# Side-chain swaps in a minibinder against an HPt domain protein

The target is an HPt domain-containing protein from Emticicia.

Target sequence: MFETHQFNTILDKEFLLENYDTLEYLLEVFGDFLALMPEEVEEIKAAQAENDKDKVVRKIHAISSAVGFVGGIDLSDRMKKFEVKAKNDPDFDIANEESQAIVNEIDAFIGIIQQEYNQLS

Starting binder sequence: SRKSEPMFNNAVRQARSMGYPDPENAEAYEAFLDAAIDSYRDVPGLTDKEFDEFVEYAKEKLQ

All structures and outcomes here are computed predictions, not measurements.

## Asn10Asp, Ser17Glu and Ala28Gln

In binder helix 1, Asn10 packs against target Phe15 and Gly68 and hydrogen-bonds to the target's Ser65 backbone, while Ser17 grazes target Asp77. Ala28, in helix 2, makes no steady contact. In sum, the prediction is a setback. Asp10 keeps only the Phe15 contact, and Glu17 lies against the like-charged Asp77. Aspartate cannot donate asparagine's hydrogen bond, which may contribute, but no swap is isolated.

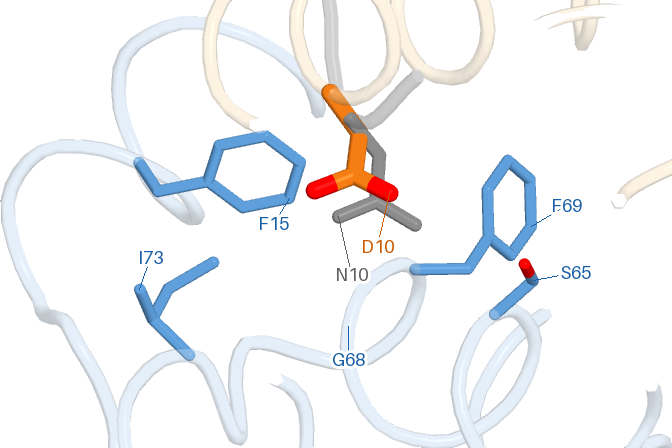
Asn10Asp near target Phe15, Ser65 and Gly68, with the old side chain gray, the new one orange and target residues blue. Each close-up shows one of several predicted models, with close polar atoms joined by dashes; the text goes by what most predictions agree on, which may be fewer bonds.

## Pro6Phe

Pro6, in binder helix 1, nestles against target Asn19, Tyr20 and Phe69. There is reason to expect much weaker binding from this swap. The mutant has no reliable placement on the target, perhaps because a phenyl ring overfills a site suited to compact proline.

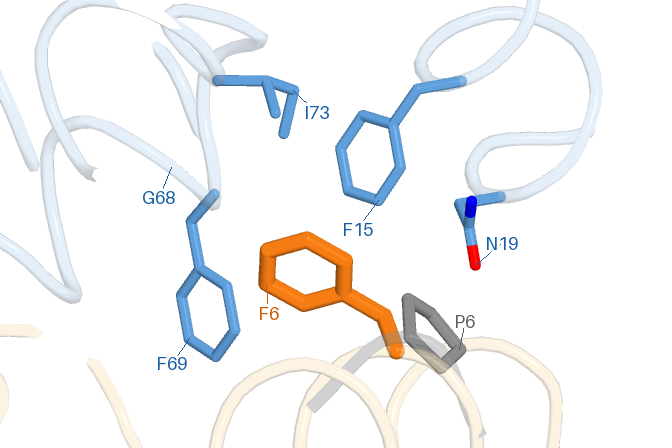
Pro6Phe near target Asn19 and Phe69, with the old binder laid onto the new pose.

## Asn10Glu and Ser39Val

Binder Asn10 bonds to the backbone of target Ser65, and Ser39, in helix 2, reaches the same residue through its own backbone. The predicted effect on binding is unfavorable. The pose is uncertain, so contacts cannot show which swap is responsible.

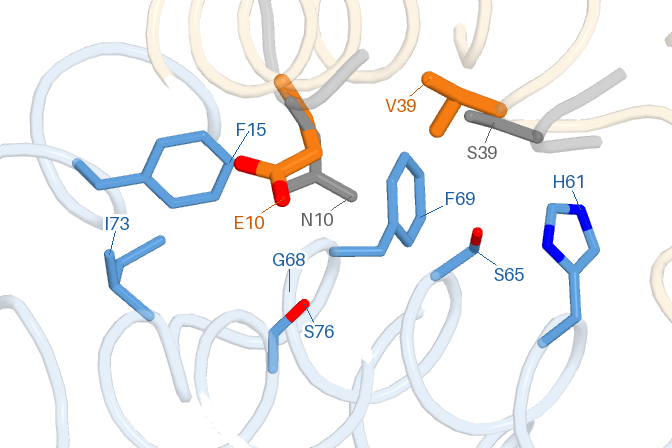
Asn10Glu and Ser39Val near target Phe15, His61 and Ser65.

## Arg2Val, Asp38Arg and Ser39Asn

Arg2, in the binder's opening loop, contacts target Tyr25 and forms a salt bridge with target Glu28. The backbones of binder Asp38 and Ser39 bond to target His61 and Ser65, respectively. Introducing these swaps lowers predicted affinity. No dependable complex emerges; removing the charge that pairs with Glu28 is one possible cost.

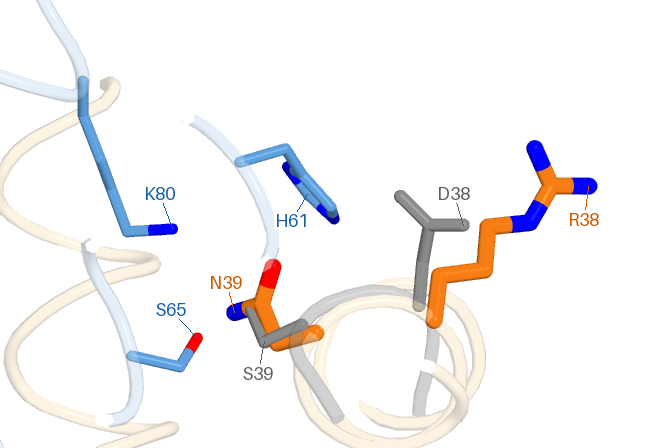
Ser39Asn and Asp38Arg near target His61, Ser65 and Lys80.

## Arg2Met, Pro6Asn and Asn10Thr

All three original residues touch aromatic rings on the target: Arg2 meets Tyr25, Pro6 meets Tyr20 and Phe69, and Asn10 meets Phe15. Assessed computationally, the mutant falls far below the working design, still the starting sequence. Its placement is unresolved, plausibly because much of that packing is disturbed at once.

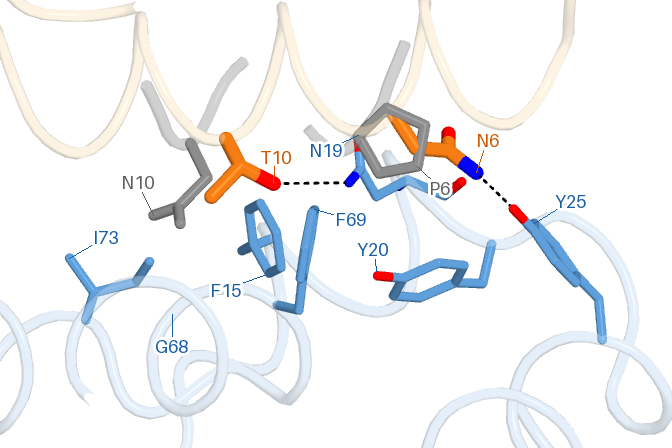
Pro6Asn and Asn10Thr near target Phe15, Tyr20 and Phe69.

## Pro6Ala and Asp22Ser

Binder Pro6 rests against target Asn19, Tyr20 and Phe69, whereas Asp22, in a binder loop, has no lasting target partner. The computed result amounts to a setback. No clear pose forms. Alanine may offer too little packing surface, although Asp22Ser could also contribute.

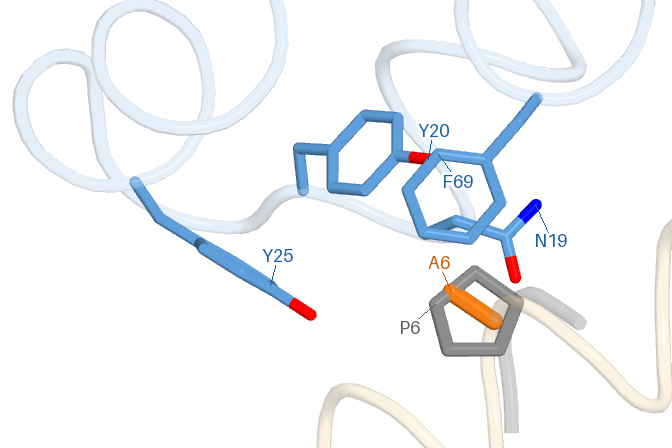
Pro6Ala near target Asn19, Tyr20 and Phe69.

## Ser17Glu

Binder Ser17, which only brushes target Asp77, now changes alone. The swap is expected to strengthen binding, and it enters the working design. Glu17 forms a salt bridge with target Lys81, and binder Gln14 gains contacts with target Ser76, Asp77 and Lys80. These gains seem to outweigh repulsion from Asp77 and the loss of binder Asn10's hydrogen bond. The first mutant's setback therefore probably involves its other swaps.

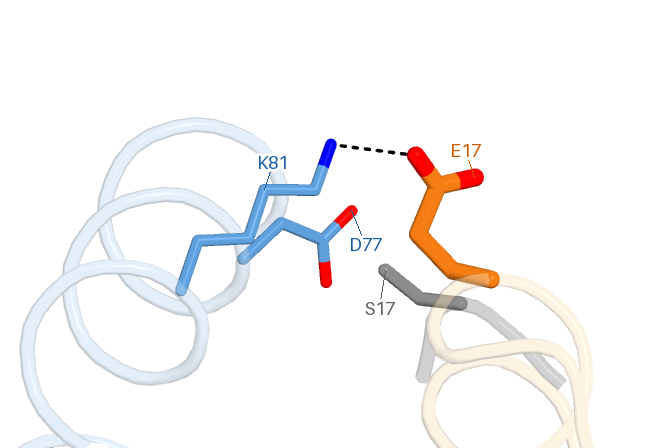
Ser17Glu near target Asp77 and Lys81.

## Ser39Leu

The backbone of binder Ser39 hydrogen-bonds to target Ser65. The modelled effect of leucine here is strongly unfavorable. The binder finds no settled position, suggesting that this close backbone approach leaves little room for a bulky side chain.

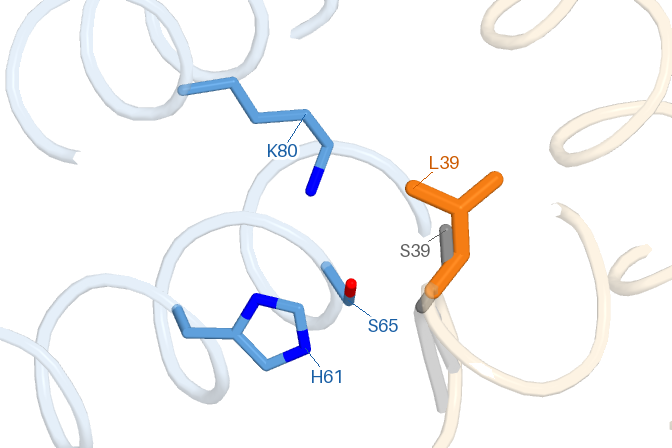
Ser39Leu near target His61, Ser65 and Lys80.

## Asn9Ile

Asn9, in binder helix 1, hydrogen-bonds to target Asn19. Introducing isoleucine lowers predicted affinity. Ile9 merely skims target Phe15 and Asn19, so the swap apparently gives up a polar bond without useful packing in return.

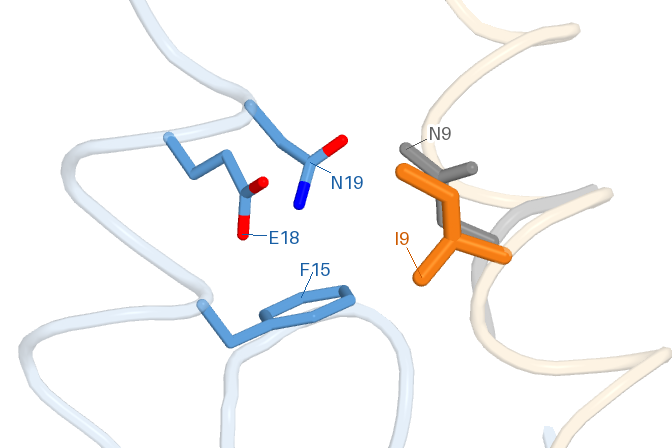
Asn9Ile near target Phe15, Glu18 and Asn19.

## Lys3Ser

Lys3, early in binder helix 1, leans on target Phe69. As modelled, the mutant underperforms the working design. Ser3 hydrogen-bonds to target Tyr25, but binder Arg2 loses its hold on that residue. Serine is probably too short to replace lysine's hydrocarbon stem against Phe69.

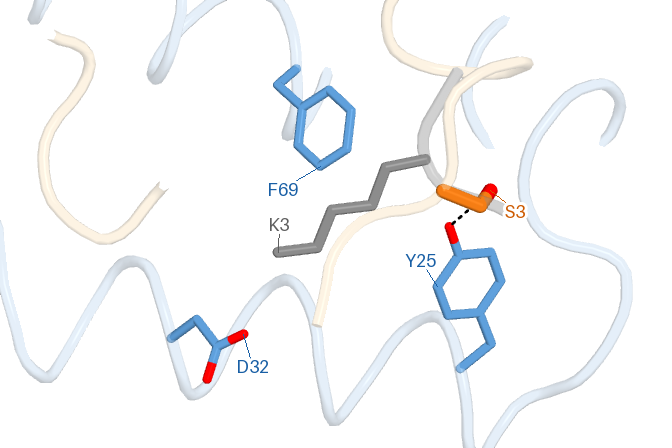
Lys3Ser near target Tyr25 and Phe69.

## Met18Gln

Met18, late in binder helix 1, lies against target Lys80 and Lys81. Overall, the swap is a predicted setback. Gln18 retains only Lys80, and binder Gln14 loses its recently gained contacts. Nonpolar methionine may suit the lysine stems better than an amide does.

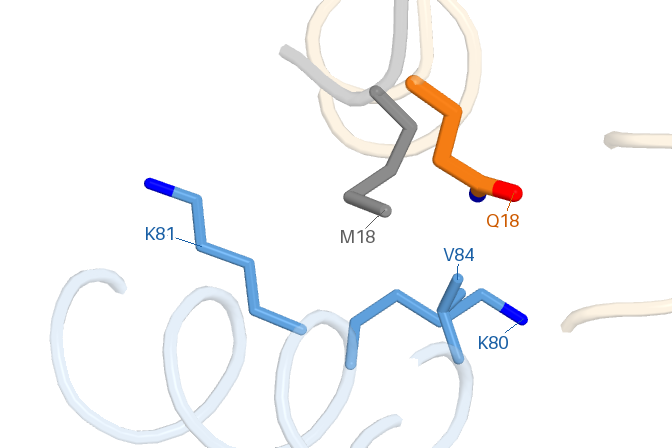
Met18Gln near target Lys80, Lys81 and Val84.

## Pro6Val and Asn9Lys

Binder Pro6 and Asn9 both contact target Asn19, and the proline also meets target Tyr20 and Phe69. There is reason to expect far weaker binding. Val6 keeps proline's partners, but Lys9 loses the hydrogen bond and scarcely reaches target Glu18 and Asn19. That loss may matter, as may the loss of proline's rigidity.

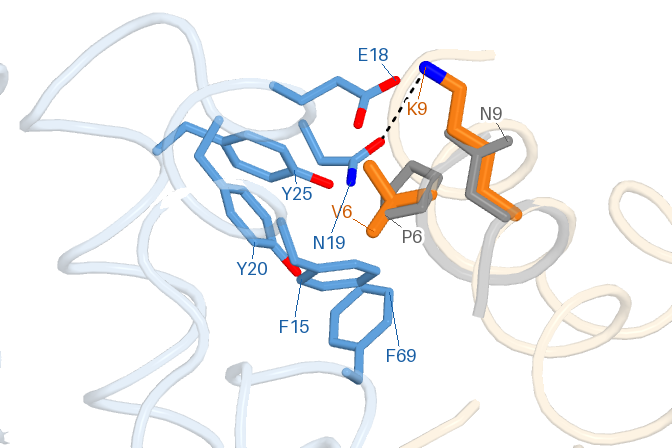
Pro6Val and Asn9Lys near target Glu18, Asn19, Tyr20 and Phe69.

## Pro6Phe and Met7Val

Pro6 and Met7, neighbors in binder helix 1, both press against target Phe69. The computed effect is very unfavorable. No trustworthy pose results. Since Pro6Phe alone behaves similarly, this mutant says little about Met7Val.

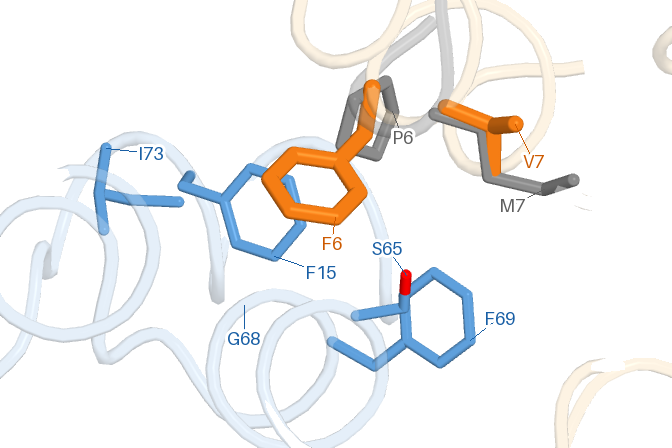
Pro6Phe and Met7Val near target Phe15 and Phe69, with the old binder laid onto the new pose.

## Phe8Tyr and Asn25Thr

Neither Phe8, in binder helix 1, nor Asn25, in a binder loop, steadily touches the target. Introducing the pair raises predicted affinity, and both swaps join the working design. The new residues also lack steady contacts, so the interface does not explain the gain.

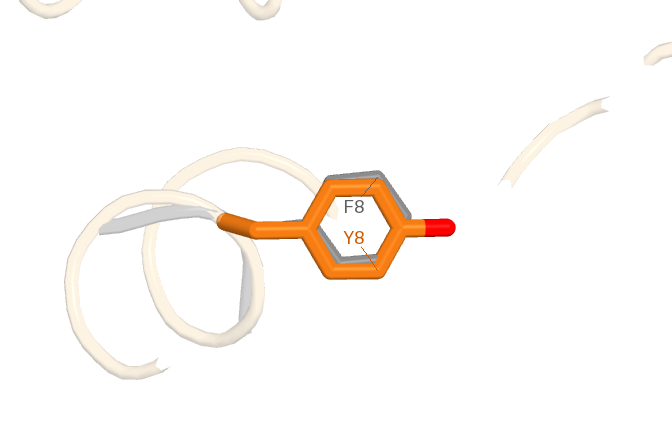
Phe8Tyr, with no target residue close enough to draw.

## Lys3Phe, Pro6Ile and Asn10Ser

Binder Lys3 and Pro6 share target Phe69, while binder Asn10 covers target Phe15 and Gly68. On computed assessment, the mutant trails the working design by a wide margin. Its pose is uncertain; reshaping three positions on one helix face may spoil the fit.

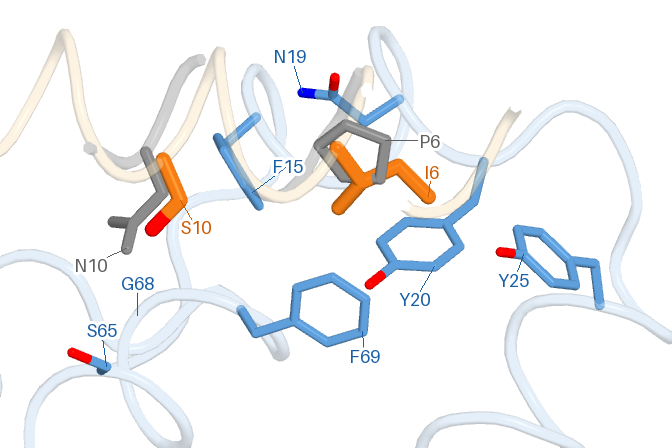
Pro6Ile and Asn10Ser near target Phe15, Tyr20, Gly68 and Phe69.

## Glu17Ala, Ala28Asn and Ser39Ala

In the binder, Glu17 pairs with target Lys81, Ala28 has no steady partner, and the Ser39 backbone bonds to target Ser65. In sum, the prediction is a large setback. Ala39 preserves the backbone bond, but Ala17 cannot form the salt bridge, and binder Tyr40 loses contacts with target Ser65 and Phe69. Given the earlier gain from Ser17Glu, removing glutamate is a likely contributor.

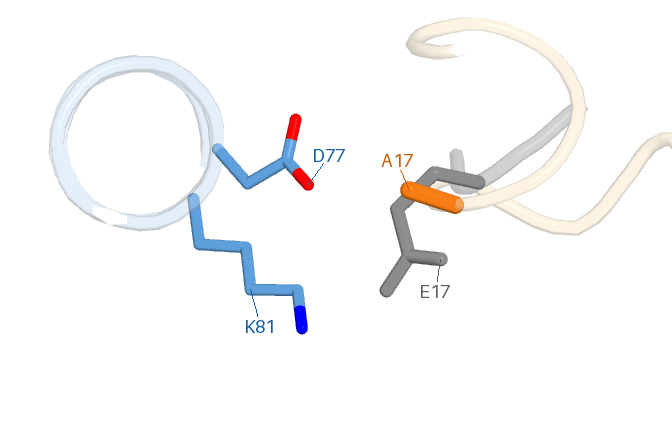
Glu17Ala near target Asp77 and Lys81.

## Pro44Lys

Pro44, in the loop after binder helix 2, sits against target Met37 and Glu40. The swap is expected to weaken binding. Lys44 touches target Leu36 and Glu40 but forms no salt bridge, and its charge approaches target Lys59. Repulsion and the lost Met37 contact are plausible causes.

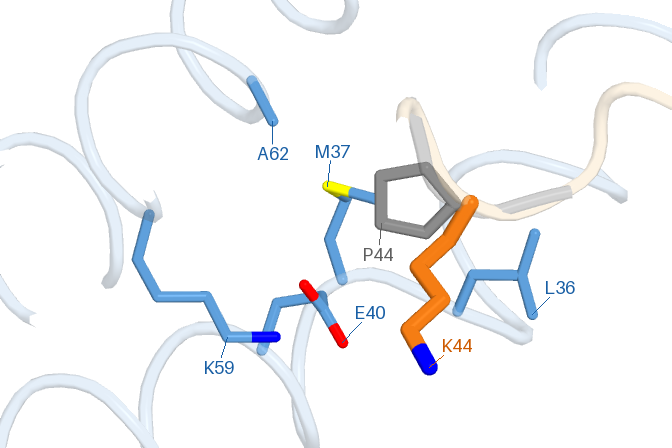
Pro44Lys near target Leu36, Met37, Glu40 and Lys59.

## Asn9Tyr, Arg13Val and Glu17Tyr

Along binder helix 1, Asn9 bonds to target Asn19, while Arg13 and Glu17 form salt bridges with target Asp77 and Lys81, respectively. The predicted effect is sharply unfavorable. No convincing complex forms, perhaps because both complementary charges disappear together.

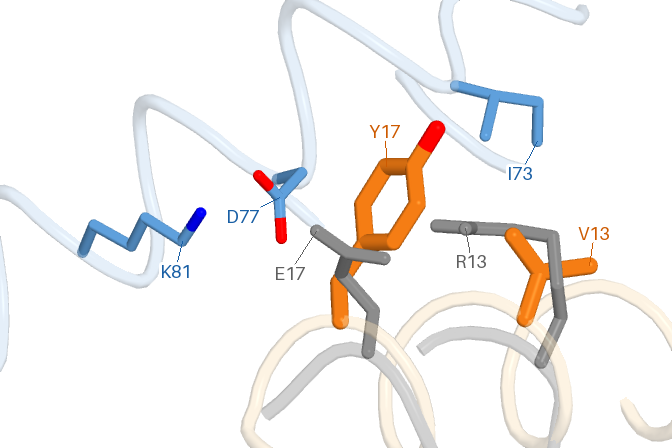
Glu17Tyr and Arg13Val near target Ile73, Asp77 and Lys81.

## Ala36Leu, Ser39Ala and Phe51Leu

Binder Ala36, in helix 2, and Phe51, in helix 3, make no lasting target contact; the Ser39 backbone bonds to target Ser65. Introducing these swaps greatly raises predicted affinity, and all are kept. Ala39 retains the backbone bond, and neither leucine steadily meets the target. Binder Asn10 regains its bond to target Ser65 and binder Val43 packs against target Ala62, although binder Gln14 loses some contacts. Repacking within the binder may improve its seating, but no single swap can take the credit.

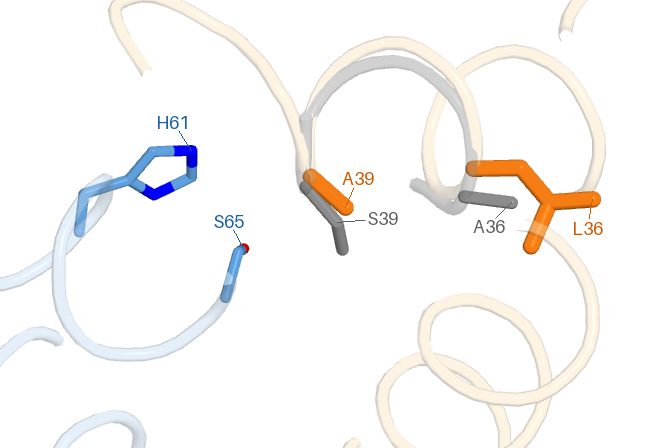
Ser39Ala and Ala36Leu, shown with target His61 and Ser65.

## The resulting design

The best design carries Phe8Tyr, Ser17Glu, Asn25Thr, Ala36Leu, Ser39Ala and Phe51Leu. It is predicted to bind far better than the start, with a confidently modelled interface.

Final binder sequence: SRKSEPMYNNAVRQAREMGYPDPETAEAYEAFLDALIDAYRDVPGLTDKELDEFVEYAKEKLQ

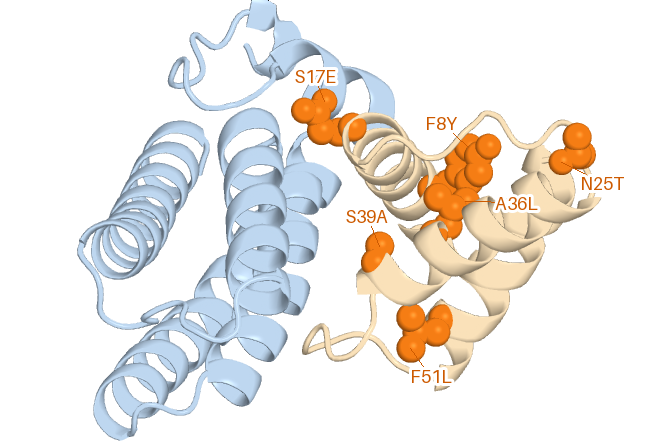
The whole final complex, with the target pale blue, the binder pale orange and side chains that differ from the start as orange spheres.

## What this target wants from a binder

The predictions favor a first helix fitted closely to the target's aromatic surface. Binder Lys3, Pro6 and Met7 gather around target Phe69, with binder Arg2 against target Tyr25. Every mutant replacing Pro6 fares worse, although only phenylalanine is tested alone. Asparagine is favored at binder positions 9 and 10, bonding to target Asn19 and Ser65.

Farther along the binder, the predictions favor Arg13 against target Ile73, Gln14 bonding to target Ser76, glutamate at 17 for target Lys81, and nonpolar Met18 against target Lys80. Binder position 39 appears to need a small side chain, serine or alanine, and Pro44 suits the patch around target Met37.

They argue against bulk at binder positions 6 and 39, lysine at 44 and, more tentatively, acids at 10. They also reward looking beyond the contact surface, since four of the six retained swaps make no steady contact with the target.